# A helical minibinder against a HicB family antitoxin

The starting design is a 64-residue minibinder that lays two helices against a HicB family antitoxin, part of a type II toxin-antitoxin system from Halomonadaceae.

Target sequence: MKANVLEYKGYQGSIEVSLEDNVLHGKILHIVDLVTFEARTPEGLREAFEQEVDEYLAFCEEEGVAPDKPFSGTFNVRVGPDIHKRLAMAASRAGKSLNVTVTQVLEKWLDDCPQGFEVLHRHTHEHRVVRIDDEYMGAMALTTRKAPTQPKVLLQ

Starting design: SALERRMRAAAGSERLMTRLMRESFREYRARISKASGEERRRILEEYERVKQLFWRVWREAQRQ

Predicted complex (target, then binder):
């Protein structure tokens, strides 16, 4: 089953239940603006979501503001001065802008780890690293503070 | 207004703001369903202004 989300005009909506209020409700996902909707039935919830998207877009048009869109391609991160410097220098060496360089790094990471950190964690942490670590653990064991023994299955 | 003051007090919490929006919109929709003619039109206009106010207050709080 896909994640339980509603979709309309490029927006996604969450689906939640409020037992306290005896309603289904949700909000538009992946935007900063807060747009909510509710209904008593699943069909009604879809209709409410679509209506709220339309009303939100109409409001933005009337106010002369660009609507907040999910996945605009622009977001803010704070990477610290060392990473910033290293990326900028690598970009200069390659004759590329910083934006292009960062985009290519992110694309490569996404291509290599299509399911995100969970896949990367399994790939590097428990099964390959530990067994390979037994072979070259003699060399790597001396820097154990870098050994990826976290997070442990101990918490099962 | 009293409602605007409640909006601004809730603007630091998505949960509180969402709940306030749901309660307010439900009340307006109920009033609209019971009204007709000029009264209905007036309530609809007020409802639209309230929705715009919620979105504006929330957007402003997020820019802080």
């Amino acid at each position: 089953m896909k994640a339980n989300v509603l979709e309309y005009k490029g927006y996604q909506g969450s689906i939640e239940v409020s037992l306290e209020d005896n309603v289904l409700h949700g909000k538009i996902l992946h935007i900063v603006d807060l747009v909510t909707f509710e209904a008593r039935t699943p069909e009604g919830l879809r209709e409410a979501f679509e209506q709220e998207v339309d009303e939100y877009l109409a409001f933005c048009e009337e106010e002369g503001v660009a609507p907040d869109k999910p996945f605009s391609g622009t977001f803010n991160v704070r990477v610290g001065p060392d990473i910033h410097k290293r990326l900028a220098m690598a970009a200069s060496r390659a004759g590329k802008s910083l934006n292009v360089t960062v985009t290519q790094v992110l694309e490569k990471w996404l291509d290599d780890c299509p399911q995100g950190f969970e896949v990367l964690h399994r790939h590097t942490h428990e099964h390959r690293v530990v067994r390979i670590d037994d072979e070259y653990m003699g060399a790597m064991a001396l820097t154990t503070r870098k050994a990826p023994t976290q997070p442990k299955v101990l918490l099962q | 207004s009293a409602l605007e003051r409640r909006m601004r007090a809730a603007a630091g919490s998505e949960r509180l703001m969402t709940r306030l929006m749901r309660e307010s919109f439900r009340e307006y929709r109920a009033r609209i369903s019971k009204a007709s003619g000029e009264e209905r039109r007036r309530i609809l206009e007020e409802y639209e202004r309230v929705k715009q106010l919620f979105w504006r207050v929330w957007r402003e709080a997020q820019r802080q």

All structures and outcomes here come from computation, not experiment.

The binder's helix 2 crosses the target's strands, setting Met17 and Met21 against Leu34 and pairing its arginines with the target's Asp21 and Glu38. Helix 3 meets a target helix and nearby loops, with the binder's Trp55 against Glu55, Tyr56 and Phe59. Each variant changes the incumbent, the best binder so far, and is compared with it.

## Beside the target's Leu34

The first variant makes the change Glu14→Asp in helix 2, where glutamate forms a salt bridge with the target's Lys27 and rests against Leu34. It outperforms the start in silico and becomes the incumbent. The shorter aspartate keeps only the bridge, while the binder's Lys51 gains contact with the target's Glu52. A small adjustment in seating may account for the gain.

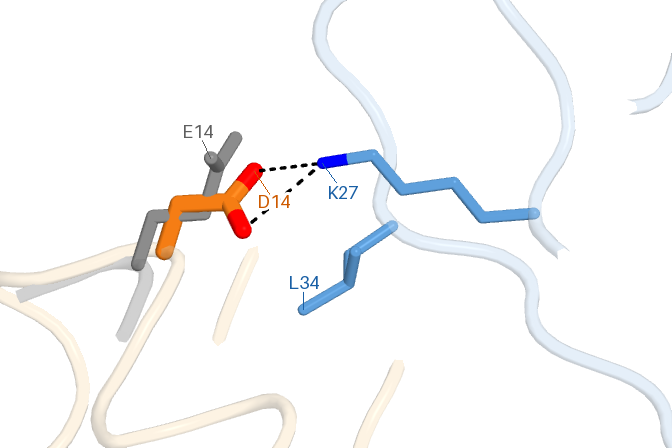
Glu14→Asp near the target's Lys27 and Leu34, with the old side chain gray, the new one orange and target residues blue. These views use one predicted model apiece and draw its polar contacts as dashes; a bond that most other predictions lack is treated as absent in the text.

One turn along, Thr18→Ser trims a residue that now only grazes the target's Leu34. The predicted loss is large, and threonine stays. The variant has no reliable placement on the target. Serine lacks threonine's methyl group, so some nonpolar bulk may matter here, although so light a contact hardly explains the size of the effect.

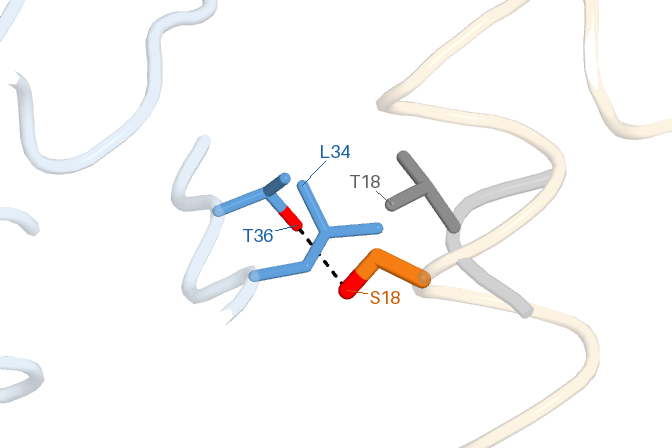
Thr18→Ser beside the target's Leu34 and Thr36.

## Along the target's acidic helix

In helix 3, Arg56→Leu replaces a side chain that lies against the target's Phe59 and forms a salt bridge with Glu63. This variant comes out far behind in the prediction and is dropped. Its binding position is uncertain. Leucine could in principle cover an aromatic ring, but it cannot pair with a carboxylate.

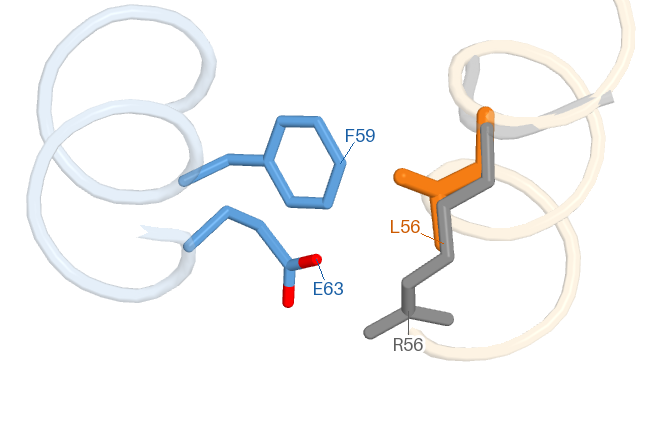
Arg56→Leu, overlaid on the earlier pose, with the target's Phe59 and Glu63.

Glu48→Leu alters a helix 3 residue with no steady partner, though it sits near the target's Glu55 in the starting design. The modelled interaction gets stronger, and Leu48 is carried forward. The leucine only brushes Glu55, so the benefit probably comes from removing a negative charge near an acidic surface, or from leucine's preference for helices.

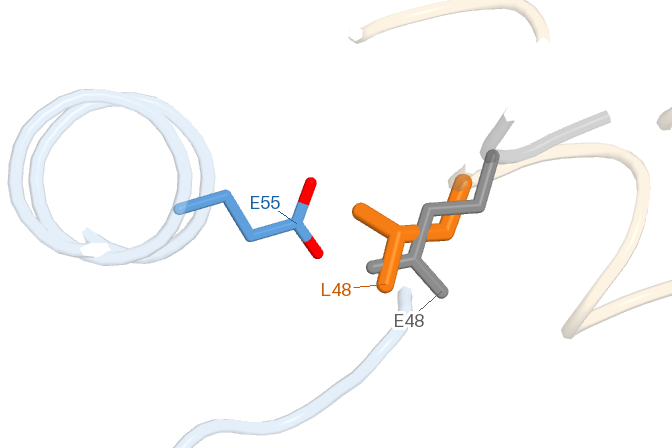
Glu48→Leu next to the target's Glu55.

Arg56→Gln puts a neutral, polar residue in place of the arginine that spans the target's Phe59 and Glu63. The change is expected to hurt, and arginine remains. Glutamine makes only glancing contact with Phe59, the salt bridge is gone, and the binder shifts. Together with the leucine result, this suggests that the position needs arginine's reach and positive charge.

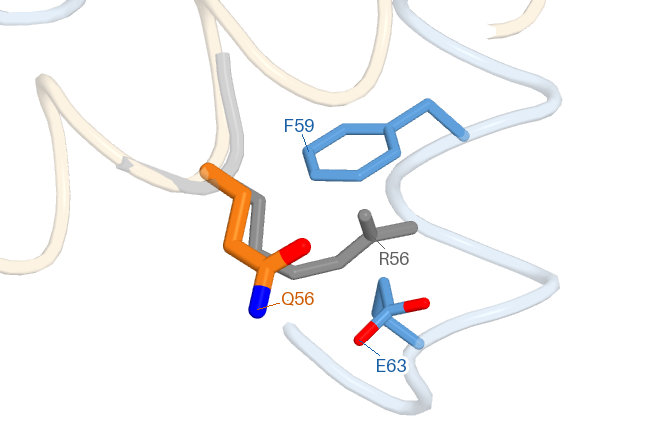
Arg56→Gln with the target's Phe59 and Glu63.

## Charged patches on the strands and helix

The next variant combines Arg22→His in helix 2 with Gln52→Met in helix 3. Arg22 bridges the target's Asp21 and Glu38 and leans on His25, while Gln52 touches the target's Phe59. The pair underperforms badly in silico and is discarded. No dependable bound arrangement emerges. A shorter, mostly neutral histidine is unlikely to sustain both bridges, but its effect cannot be separated from the methionine's.

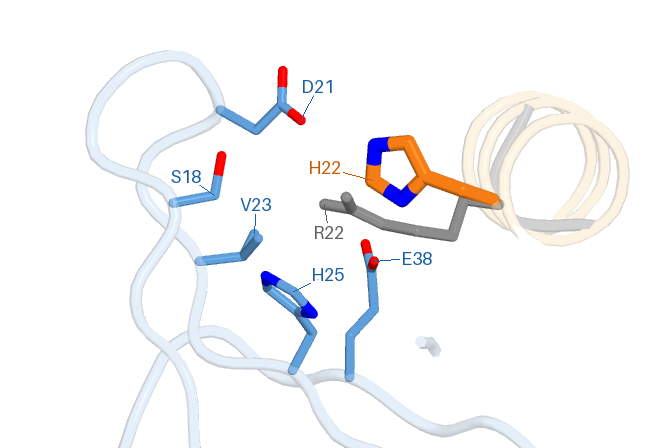
Arg22→His, overlaid on the earlier pose, among target residues including Asp21, His25 and Glu38.

Lys51→His changes a helix 3 residue that pairs with both Glu52 and Glu55 of the target. The result is a large predicted loss, so lysine is retained. The binder's placement becomes unclear, plausibly because histidine supplies neither the length nor the steady charge to engage the two glutamates.

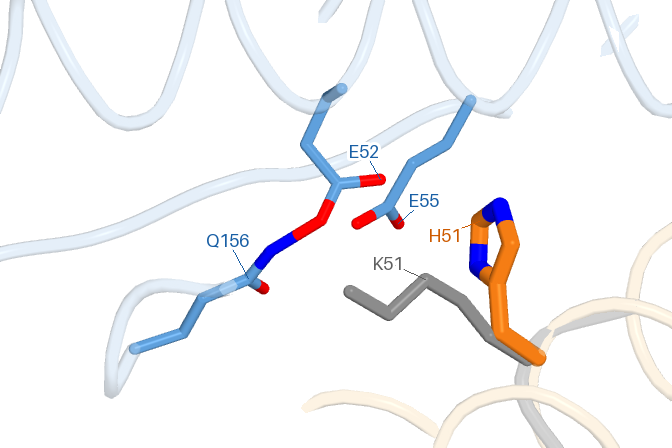
Lys51→His, overlaid on the earlier pose, with the target's Glu52, Glu55 and Gln156.

Phe25→Arg, at a helix 2 position that skims the target's Thr36, comes together with Arg56→Leu, which removes the arginine engaging the target's Phe59 and Glu63. The modelled interaction gets much weaker, and neither change is kept. The variant cannot be placed with confidence. Because Leu56 already does poorly alone, little can be concluded about Arg25.

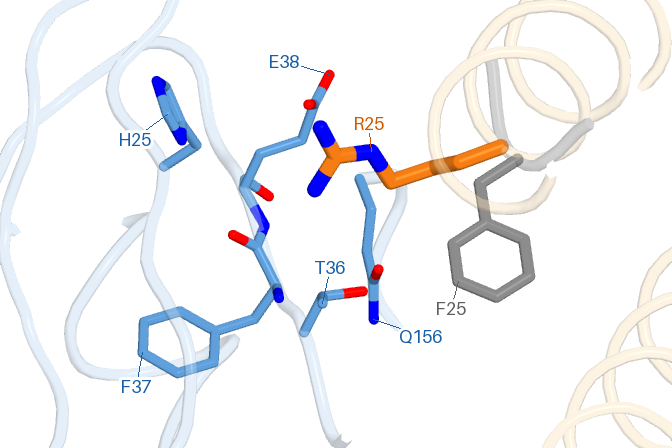
Phe25→Arg, overlaid on the earlier pose, near the target's His25, Thr36, Phe37 and Glu38.

## The rim around the target's Glu38

Ser33→Ala falls late in helix 2, where serine has no lasting contact with the target. The prediction is essentially unchanged, and the incumbent stands. Alanine finds no partner either, consistent with a position outside the interface.

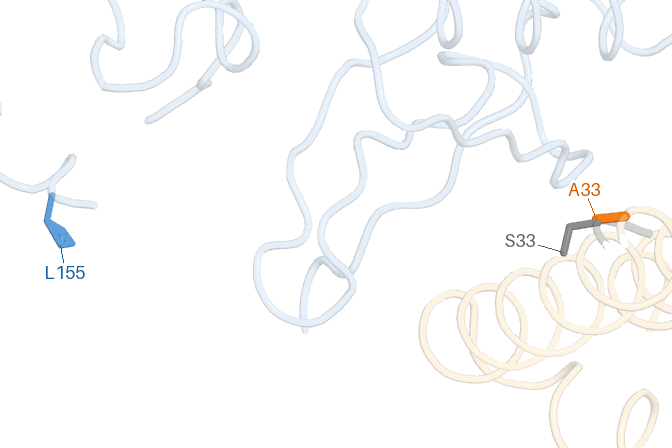
Ser33→Ala, shown with the target's Leu155.

Arg29→Gln in helix 2 is paired with Tyr47→Asn in helix 3. The arginine forms a salt bridge with the target's Glu38, whereas the tyrosine has no steady target contact. This variant comes out ahead in the prediction, and both changes enter the incumbent. Gln29 just reaches Glu38, Asn47 stays out of the interface, and the binder's Phe25 now settles against Glu38. With the binder's Arg22 and Arg26 also serving that glutamate, a third arginine may be redundant, though either change could be responsible.

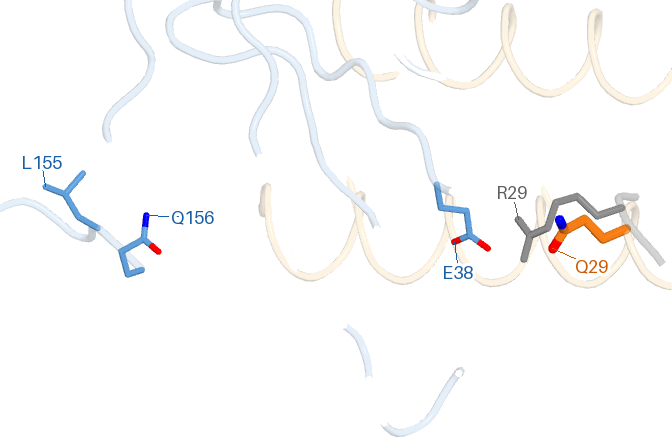
Arg29→Gln with the target's Glu38, Leu155 and Gln156.

## The hydrophobic center and its borders

Met21→Ile and Lys51→Asn alter both contacting helices. The methionine covers the target's Leu34 and Thr36, and the lysine bridges its Glu52 and Glu55. Together the changes are expected to hurt severely, and they are set aside. No clear binding mode remains. Losing the lysine's charge is a likely cause, given the histidine result, but the branched isoleucine may also fit poorly.

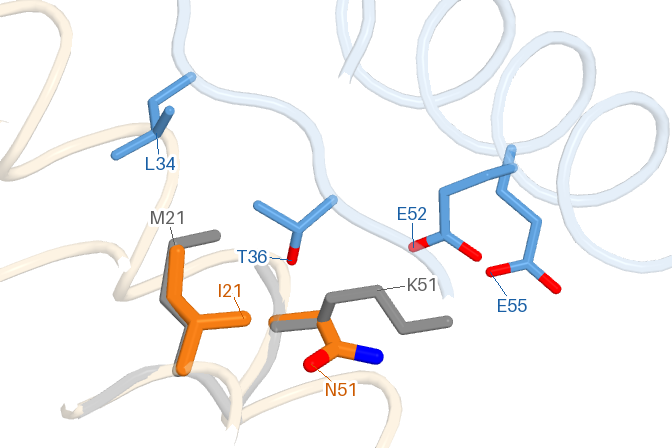
Met21→Ile and Lys51→Asn, overlaid on the earlier pose, with the target's Leu34, Thr36, Glu52 and Glu55.

Trp55→Leu replaces a helix 3 tryptophan that hydrogen-bonds to the backbone of the target's Leu34 and nestles among Val35, Glu52, Glu55, Tyr56 and Phe59. The variant falls far behind in the prediction, and tryptophan stays. Leucine touches the target's Asp33, Tyr56 and Phe59, and the binder's Arg59 adds packing against Asp33. These contacts apparently cannot replace the broad indole ring and its hydrogen bond donor.

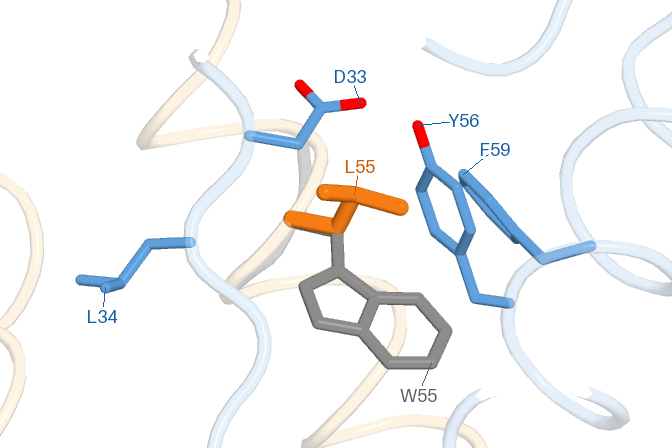
Trp55→Leu, with the old binder overlaid on the new pose, among the target's Asp33, Leu34, Tyr56 and Phe59.

In helix 2, Asp14→Glu accompanies Arg26→Ala. The aspartate pairs with the target's Lys27, while the arginine touches its Asp21 and bridges to Glu38. The outcome is a predicted gain, and both changes are adopted. Glu14 keeps the bridge and regains contact with the target's Leu34, and Ala26 has no steady partner. Since aspartate is favored in the earlier single change, the gain may come from helix-friendly alanine or reduced arginine crowding, but this variant isolates neither change.

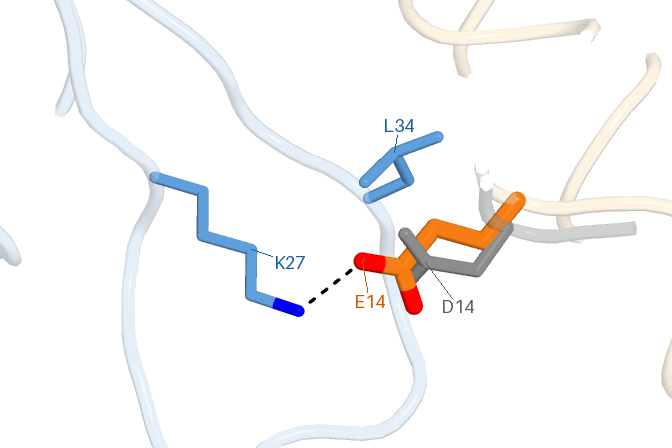
Asp14→Glu beside the target's Lys27 and Leu34.

Gln29→Arg is next combined with Trp55→Leu. The glutamine by now has no steady contact, while the tryptophan still links the backbone of the target's Leu34 to the helix bearing Tyr56 and Phe59. In silico the combination underperforms by a wide margin and is rejected. Arg29 recovers its bridge to the target's Glu38, but Leu55 again reaches only Asp33, Tyr56 and Phe59. A salt bridge at the rim seems unable to offset the missing tryptophan.

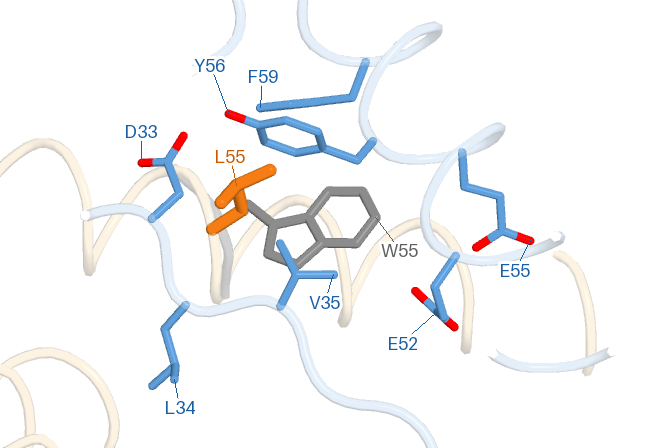
Trp55→Leu amid target residues including Asp33, Leu34, Val35, Tyr56 and Phe59.

## The loop carrying the target's Asp33 and Leu34

Arg59→Tyr changes a helix 3 residue that pairs with the target's Asp33, hydrogen-bonds to Tyr56 and lies against Val65. The modelled interaction gets far weaker, so arginine is kept. Tyrosine merely grazes Asp33, and its rigid, neutral ring probably cannot reproduce the arginine's polar network. New links from the binder's Arg19 and Arg22 to the target's Asp21 and Ser18, respectively, do not compensate.

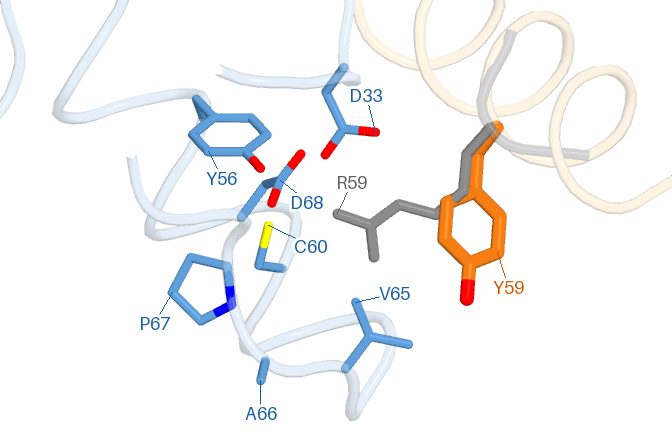
Arg59→Tyr near target residues including Asp33, Tyr56 and Val65.

Thr18→Ile in helix 2 comes with Glu45→Ala in helix 3. The threonine lightly touches the target's Leu34 and Thr36, and the glutamate has no regular partner. The variant comes out about level in the prediction and is not carried forward. Ile18 sits more firmly against Leu34, Ala45 makes no steady contact, and the binder's Trp55 loses touch with the target's Glu52. Small gains and losses may cancel.

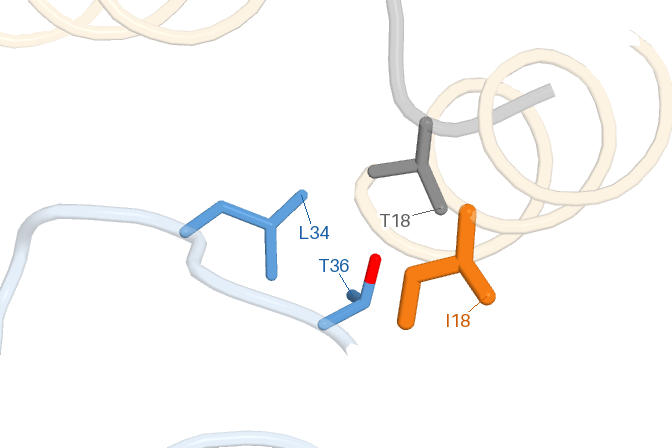
Thr18→Ile beside the target's Leu34 and Thr36.

## The interface as a whole

The best design is the incumbent formed by Asp14→Glu and Arg26→Ala. It differs from the start by Arg26→Ala, Arg29→Gln, Tyr47→Asn and Glu48→Leu, with position 14 back at glutamate. It far outperforms the start in silico, and its interface is predicted with confidence.

Final design: SALERRMRAAAGSERLMTRLMRESFAEYQARISKASGEERRRILEENLRVKQLFWRVWREAQRQ

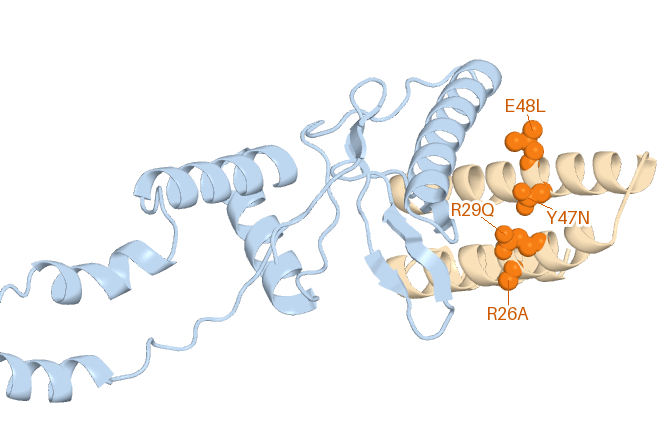
The final complex, with the target pale blue, the binder pale orange and side chains that differ from the start as orange spheres.

The predictions favor a hydrophobic center bordered by well-placed positive charges. Binder position 55 calls for tryptophan, which combines broad packing with a hydrogen bond to the target's backbone. The binder's Met17, Met21 and Trp58 cover the target's Leu34, and Trp58 also bonds to the backbone of its Val32, though none of the three is varied alone.

Around this center, long cationic side chains are preferred: Lys51 for the target's Glu52 and Glu55, Arg56 for its Glu63, Arg59 for its Asp33 and, less certainly, Arg22 for its Asp21 and Glu38. Either acidic residue at binder position 14 pairs with the target's Lys27. Positions 26 and 29 can be neutral, and position 48 does better with leucine than with glutamate near the acidic helix. The predictions argue against shrinking Trp55, trimming Thr18 to serine, or replacing the salt-bridging residues of helix 3 with uncharged ones.